Fitting a nanobody to a response regulator domain

A patch of greasy side chains mixed with charged ones asks two things of a binder. It has to cover the hydrophobic surface, and it has to leave each nearby charge with either a partner or access to water. The site considered here, on a response regulatory domain-containing protein from Cytophagales, poses that problem across a helical face and a neighboring strand.

The target sequence is: MKNSKNHYQNIFLIDDDRLFIVKYHKIFTNLVQYVNIEFSMSAATALVKLEDLHTKSRFPELITLDWNLRMGGGELFLEKFEQQFAHLYPNTKVLVISGMAREIAAAKQADYPFVIDVLPKPVSMKELSQIL

The starting binder, a 124-residue nanobody, is: QVQLVESVGGLVQPGDSLRLSCAASGPNFDRFAMAWFRQVPGKEREFVSHIDTDGGTNYADSVEGRFTISRDSAKRTVYLQMNTLAPEDTAAYYCAAGLDFGEDITEEDFYLSWGQGTLVTVSS

This is the structural model for those sequences.
């Protein structure tokens, strides 16, 4: 029986609130030794950075996504990620974090198999450790 | 993961100059914005200066024109040149590293890592 592998090298944070980006960066660097963390503050810039990481062979194993990005950006990100990356990276998982409209975000989880959970904001170190 | 160590501060006279350095260890020095804060005993830690990854700088009003922040990627070091020191500059000085959001970050809550601080005393 093979043990599940729980080594993360690359994590990507998407949130338009700088304090939450700092919080999650601190939590993940506490939880994961030698992790590389990238971030974006919008769905559009996130997709551009993910394409760059793809070309550099540093695509993330985990993406955290603030559902409440401007202009419907949470769902836009999931839709574009599915179209552009999901087939290339079947092991990349998305954690959706929602401050508002959580029921709407949770309903979308069934539509996107790469979404592993939808958690209320703010997310604790304990909750993030369980995802890893 | 970045660790920061400030140089030894000192006791100086009003009008003197002093240069502080802060050595960073760990990866990705070039990806961090760097800053100096200071704290007078009994008061809140306050912003002094910030330098972004592209070399853009910002200063608190109380030190602008007298202090200069700089960074050296080859040495993984950030510097604070303090000129025309006055008794009100007496404080513990802290080096900090944070994410570069493309703007000046003056609030301490936005910083990831801190040095242990170094005391600068300007005699009155």
């Amino acid at each position: 029986m093979k043990n599940s592998k729980n080594h993360y090298q690359n994590i990507f944070l998407i949130d338009d609130d700088r304090l939450f980006i700092v919080k999650y960066h601190k939590i993940f660097t506490n939880l994961v030794q030698y992790v590389n963390i990238e971030f974006s503050m919008s769905a559009a810039t996130a997709l551009v950075k993910l394409e760059d990481l793809h070309t550099k062979s540093r695509f993330p194993e985990l993406i955290t996504l603030d559902w409440n990005l401007r202009m419907g950006g949470g769902e836009l990100f999931l839709e574009k990620f599915e179209q552009q990356f999901a087939h290339l990276y079947p092991n990349t998982k998305v954690l959706v974090i929602s401050g508002m409209a959580r029921e709407i975000a949770a309903a979308k989880q069934a539509d996107y198999p790469f979404v592993i959970d939808v958690l209320p904001k703010p997310v604790s170190m304990k909750e993030l450790s369980q995802i890893l | 993961q970045v660790q920061l160590v400030e140089s030894v501060g000192g006791l100086v006279q009003p009008g003197d100059s002093l240069r502080l350095s802060c050595a960073a260890s760990g990866p990705n020095f070039d990806r961090f914005a760097m800053a100096w804060f200071r704290q007078v005993p009994g008061k809140e830690r306050e912003f002094v200066s910030h330098i972004d990854t592209d070399g853009g700088t910002n200063y608190a009003d109380s030190v602008e024109g007298r202090f200069t922040i700089s960074r050296d990627s080859a040495k993984r070091t950030v510097y604070l040149q303090m000129n025309t020191l006055a008794p009100e500059d007496t404080a513990a000085y802290y080096c900090a590293a944070g994410l570069d959001f493309g703007e000046d970050i003056t609030e301490e809550d936005f910083y990831l890592s801190w040095g242990q601080g170094t005391l600068v005393t300007v005699s009155s």

All structures and binding outcomes here are computed rather than measured. Residues are numbered sequentially along each chain, without an antibody numbering scheme.

In the starting model, the binder relies mostly on its third binding loop, CDR3. Its Phe101 rests against target Arg18, Ile21 and Val22 on the helix and Phe39 on the strand, while its Leu99 meets target His25 and Phe39. Binder Phe110 covers target Arg18 and Leu19, and binder Leu112 lies against target His25 and Lys26. Among the polar contacts, binder Glu103 forms a salt bridge with target Arg18, and binder Tyr111 makes a backbone hydrogen bond to target Lys26. From CDR1, Arg31 pairs with target Glu38 and hydrogen bonds to the backbone of target Ile37.

Each mutant is made from the best design so far, called the template. Every replacement is in the binder.

For binding to the target, p.Phe101Gln + p.Phe110Trp + p.Leu112Met is predicted to be strongly detrimental. The mutant has no reliable placement on the target. Glutamine puts a polar amide where a ring lay between the target's helix and strand, a plausible cost, but two other packing residues change with it.

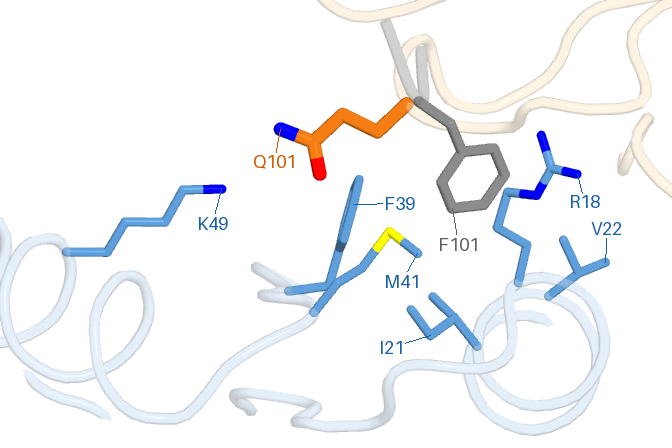
The p.Phe101Gln replacement is laid onto the template's pose, with the old side chain gray, the new one orange, and target residues including Arg18, Ile21, Val22 and Phe39 blue. Here and below, any dashes link polar atoms that lie close in one sampled model; the description keeps to bonds found in a majority of the models.

Within the binder, p.Ile105Met + p.Phe110Leu + p.Leu112Phe does not appreciably alter predicted affinity, and the template stays. Met105 loses isoleucine's faint contact with target Arg18, while Leu110 keeps target Arg18 but lets go of Leu19. Phe112 meets target His25 and Lys26 as leucine did, and binder Phe101 gains target Met41. These small losses and gains may cancel.

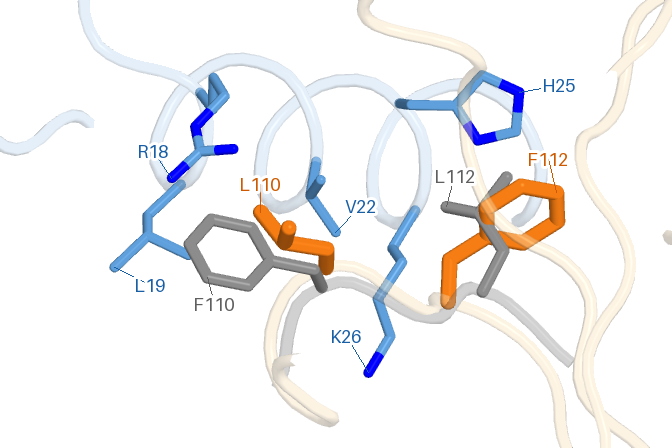
The p.Leu112Phe and p.Phe110Leu replacements are shown with target Arg18, Leu19, Val22, His25 and Lys26.

When placed in the template, p.Phe101Met + p.Leu112Trp shifts predicted binding very unfavorably. Both new side chains are hydrophobic, yet no dependable complex emerges. Shape probably matters as well as greasiness: methionine lacks the flat ring that met target Phe39, and tryptophan needs much more room than leucine beside target His25.

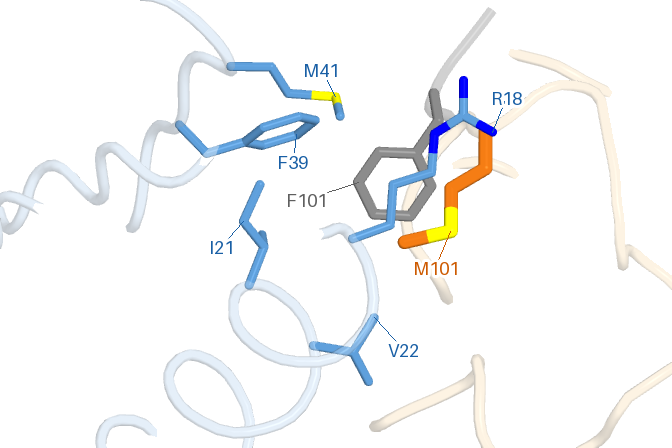
The p.Phe101Met replacement is shown among target Arg18, Ile21, Val22, Phe39 and Met41.

Set against the template, p.Asp100Thr + p.Phe110Ser + p.Tyr111Phe is predicted to be a far weaker binder, with no settled pose. Serine is probably too small and polar to cover target Arg18 and Leu19 as phenylalanine did. The changes to binder Asp100, which grazed target Phe39, and to binder Tyr111 could also contribute.

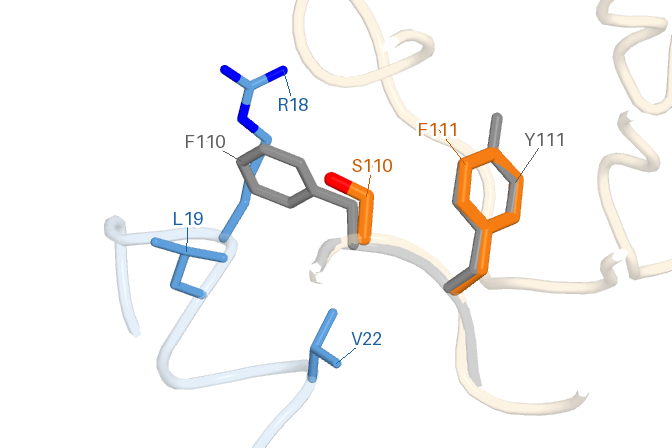
The p.Phe110Ser and p.Tyr111Phe replacements are laid onto the template's pose near target Arg18, Leu19 and Val22.

The combination p.Phe101Asn + p.Ile105Leu + p.Tyr111Ser is highly detrimental to modelled binding. Its position on the target is uncertain, so only the old contacts offer clues. A short, polar asparagine seems a poor substitute for the ring against target Ile21, Val22 and Phe39, although its effect cannot be separated from the others.

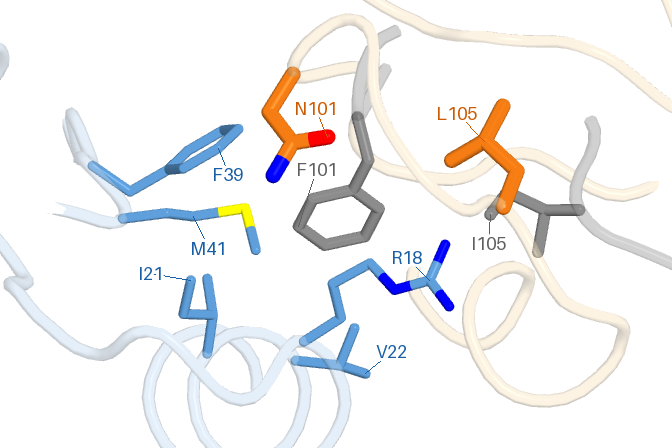
The p.Phe101Asn and p.Ile105Leu replacements are overlaid on the template's pose beside target Arg18, Ile21, Val22 and Phe39.

The p.Arg31Lys + p.Phe101Leu + p.Phe110Tyr change decreases predicted affinity. Lys31 keeps the salt bridge to target Glu38 but loses the hydrogen bond to target Ile37. Leu101 still meets target Arg18 and Phe39, and adds a backbone hydrogen bond to that arginine, but no longer covers target Ile21 and Val22. Tyr110 retains the old ring's partners, so the losses at binder positions 31 and 101 are the likelier causes.

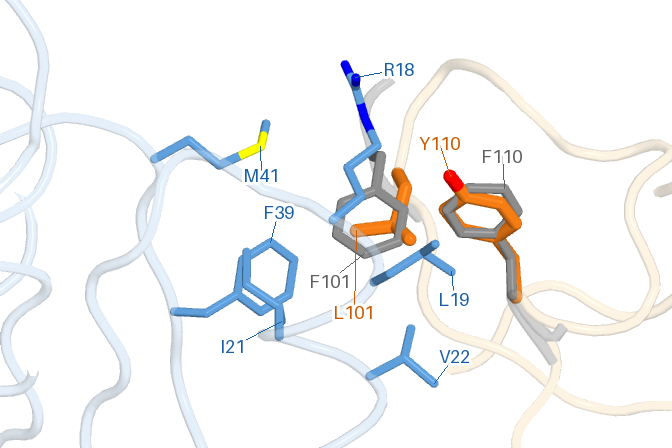
The p.Phe101Leu and p.Phe110Tyr replacements are shown with target Arg18, Leu19, Ile21, Val22 and Phe39.

Placing p.Arg31Leu + p.Phe101Ile + p.Tyr111Glu in the template shifts predicted binding sharply for the worse and leaves no trustworthy pose. Leucine cannot form a salt bridge with target Glu38, and branched isoleucine may fit poorly where the ring lay. Disturbing CDR1 and CDR3 together could remove too much support.

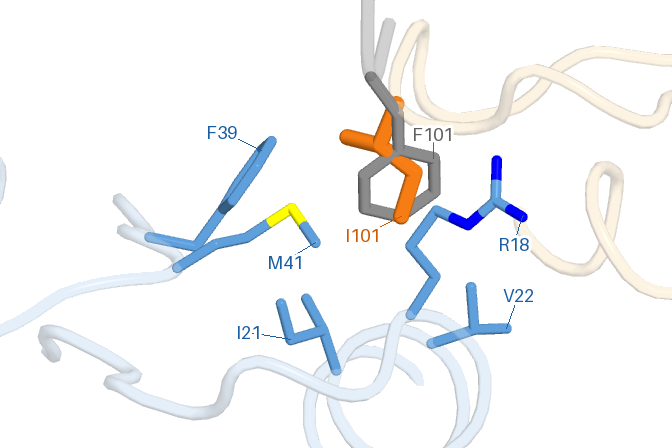
The p.Phe101Ile replacement is laid onto the template's pose among target Arg18, Ile21, Val22 and Phe39.

Compared with the template, p.Asp109Glu + p.Phe110Leu is predicted to be a stronger binder, and it becomes the new template. Asp109 only skimmed target Leu19, Val22 and Lys26, whereas glutamate, one methylene longer, settles against Leu19. Leu110 holds both target Arg18 and Leu19. The same leucine appeared earlier in a neutral mutant, which hints that glutamate's reach matters, but neither replacement is tested alone.

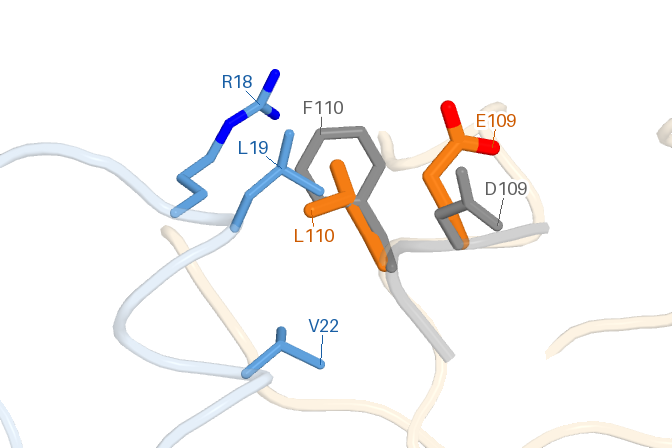
The p.Phe110Leu and p.Asp109Glu replacements are shown beside target Arg18, Leu19 and Val22.

For predicted binding, p.Asp100Tyr + p.Leu110Gln + p.Tyr111Phe is severely detrimental. The model cannot place this mutant with confidence. Glutamine brings a polar group to the spot where leucine covered target Leu19, and tyrosine adds bulk near target Phe39. Either might disturb the loop, as might losing the hydroxyl of binder Tyr111, a residue that only brushes target Lys26 in this template.

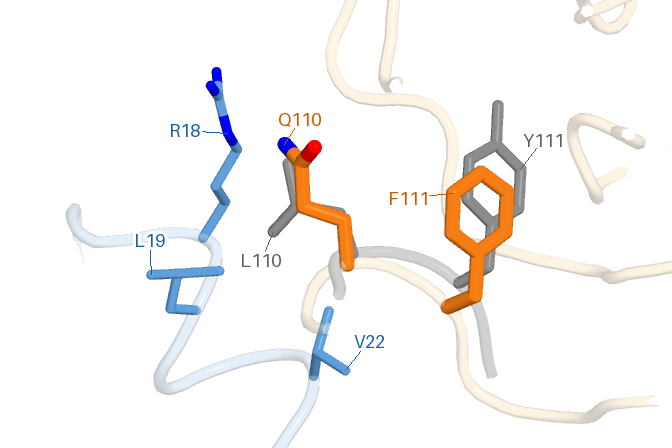
The p.Leu110Gln and p.Tyr111Phe replacements are shown with target Arg18, Leu19 and Val22.

Within the binder, p.Leu110Val + p.Leu112Phe greatly decreases computed affinity. The shorter Val110 loses target Leu19 and only grazes Arg18 and Val22. Leu112 lay against target Val22, His25 and Lys26 in this template, but Phe112 keeps just His25. New contacts from binder Pro27 to target Tyr34, and from binder Leu99 to target Ile21 and Val22, do not compensate. Since Phe112 was tolerated earlier, valine or the combination is the more likely problem.

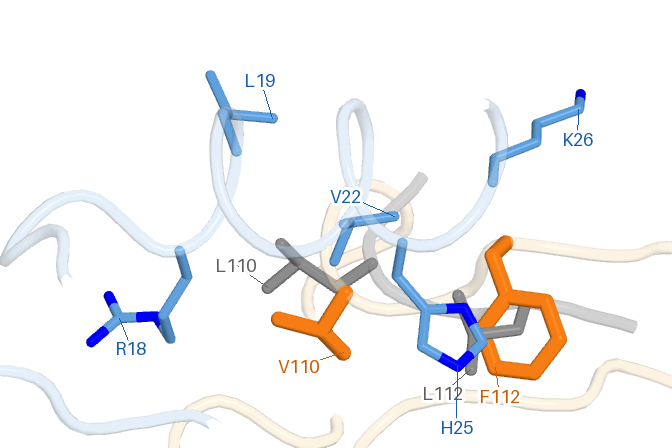
The p.Leu112Phe and p.Leu110Val replacements are shown along target Arg18, Leu19, Val22, His25 and Lys26.

Introduced into the template, p.Phe101Trp + p.Ile105Trp shifts predicted binding unfavorably. Trp101 keeps all of phenylalanine's partners and adds target Met41, while Trp105 makes no lasting contact. Binder Asn28 also gains a hydrogen bond to target Asn36, and binder Asp104 a salt bridge to target Arg18. The contacts do not explain this decline.

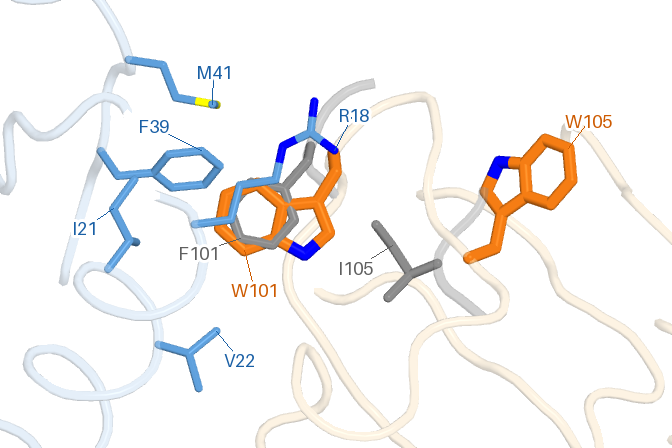
The p.Phe101Trp and p.Ile105Trp replacements are shown with target Arg18, Ile21, Val22, Phe39 and Met41.

The p.Glu109Asp + p.Leu112Lys mutant is expected to be a much weaker binder than the template. Returning to aspartate leaves only a glancing contact with target Leu19. Lys112 hydrogen bonds to target His25 but gives up leucine's packing against target Val22, His25 and Lys26. Binder Leu99 picks up target Val22, and binder Arg31 no longer sits near the like charge of target Arg58, but the lost packing appears to outweigh both.

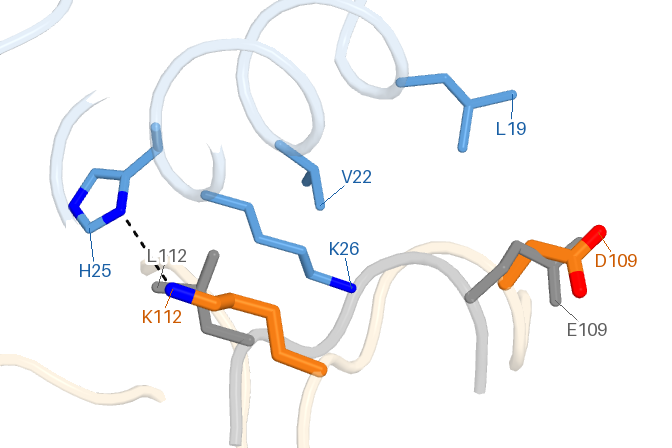
The p.Leu112Lys and p.Glu109Asp replacements are shown beside target Leu19, Val22, His25 and Lys26.

For binding to the target, p.Asp54Ser + p.Asp104Gly + p.Glu108Thr is predicted to be beneficial, and all three replacements join the template. None of these positions, the first in CDR2 and the others in CDR3, touches the target steadily before or after. Target Val22 simply passes from binder Leu112 to binder Leu99. Reduced negative charge or a more flexible loop might help, but the contacts give no clear explanation.

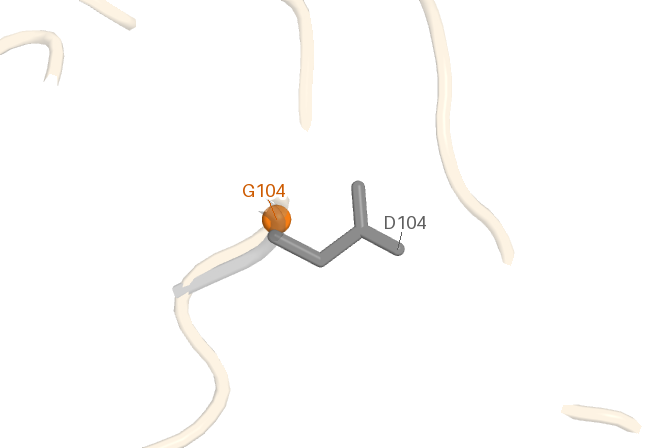
The p.Asp104Gly replacement is shown with no target residue close enough to draw.

The p.Glu107His + p.Tyr111Glu change greatly decreases predicted affinity, and no convincing pose remains. In the template, Glu107 forms a salt bridge with target Arg18, which histidine cannot reproduce. That loss is a plausible cause, though Tyr111 may support the loop despite its slight contact with target Lys26.

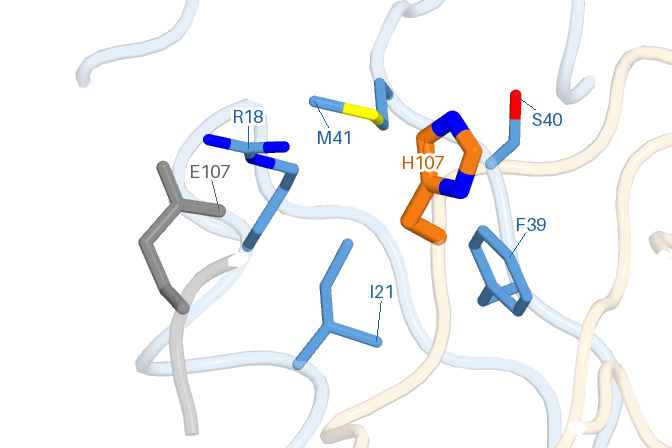
The p.Glu107His replacement is laid onto the template's pose near target Arg18, Ile21, Phe39, Ser40 and Met41.

When placed in the template, p.Asp100Arg + p.Leu112Ile shifts modelled binding far in the unfavorable direction, leaving the binder's position unresolved. Arginine reverses a charge between binder Leu99 and Phe101. Isoleucine branches closer to the backbone than leucine and may sit less well against target His25 and Lys26. Either could be responsible.

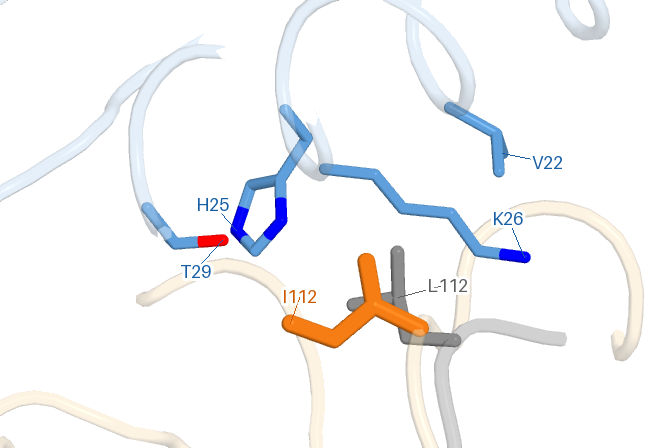
The p.Leu112Ile replacement is shown with target Val22, His25, Lys26 and Thr29.

Set against the template, p.Phe101Val + p.Glu109Lys + p.Leu110Asp is predicted to be a far weaker binder and yields no credible complex. Valine offers much less surface than the ring, while the other replacements reverse one charge and add another beside target Leu19. Together they probably undermine both packing regions.

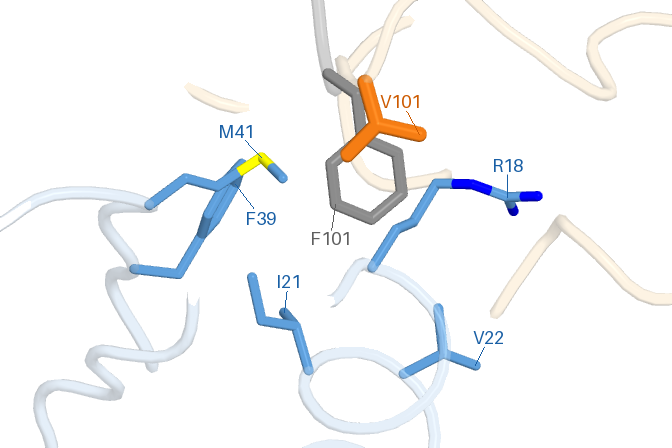
The p.Phe101Val replacement is shown among target Arg18, Ile21, Val22, Phe39 and Met41.

The best design overall carries p.Asp54Ser + p.Asp104Gly + p.Glu108Thr + p.Asp109Glu + p.Phe110Leu. It is predicted to bind far better than the starting nanobody, although confidence in its modelled interface is only moderate.

Its sequence is: QVQLVESVGGLVQPGDSLRLSCAASGPNFDRFAMAWFRQVPGKEREFVSHIDTSGGTNYADSVEGRFTISRDSAKRTVYLQMNTLAPEDTAAYYCAAGLDFGEGITETELYLSWGQGTLVTVSS

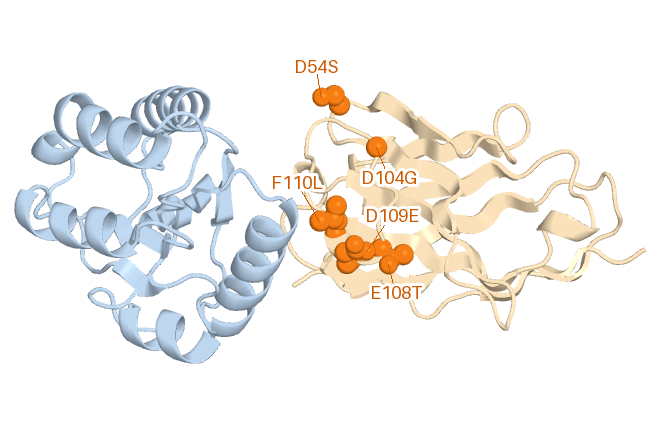
The whole final complex is shown with the target pale blue, the binder pale orange, and side chains that differ from the start as orange spheres.

Against this target, the predictions favor a CDR3 with closely fitted hydrophobic side chains. Binder Phe101 spans the target's helix and strand, and every mutant that replaces it fares worse, though always with other changes present. The best design surrounds it with leucines: binder Leu99 against target Val22, His25 and Phe39, binder Leu110 against target Arg18 and Leu19, and binder Leu112 against target His25 and Lys26. Phenylalanine can serve at the latter two positions in some settings.

Around that core, the predictions favor a binder glutamate at 109 to reach target Leu19, glutamates at 103 and 107 to pair with target Arg18, and arginine at 31 facing target Glu38. Small neutral residues at binder positions 54, 104 and 108 are preferred as a group over the original acids. The predictions argue against shrinking the side chain at 101, going smaller than leucine at 110, or putting polar groups at 101, 110 or 112. They also favor leaving binder Asp100 and Tyr111 alone: both touch the target only lightly, yet no mutant that changes either keeps a reliable pose.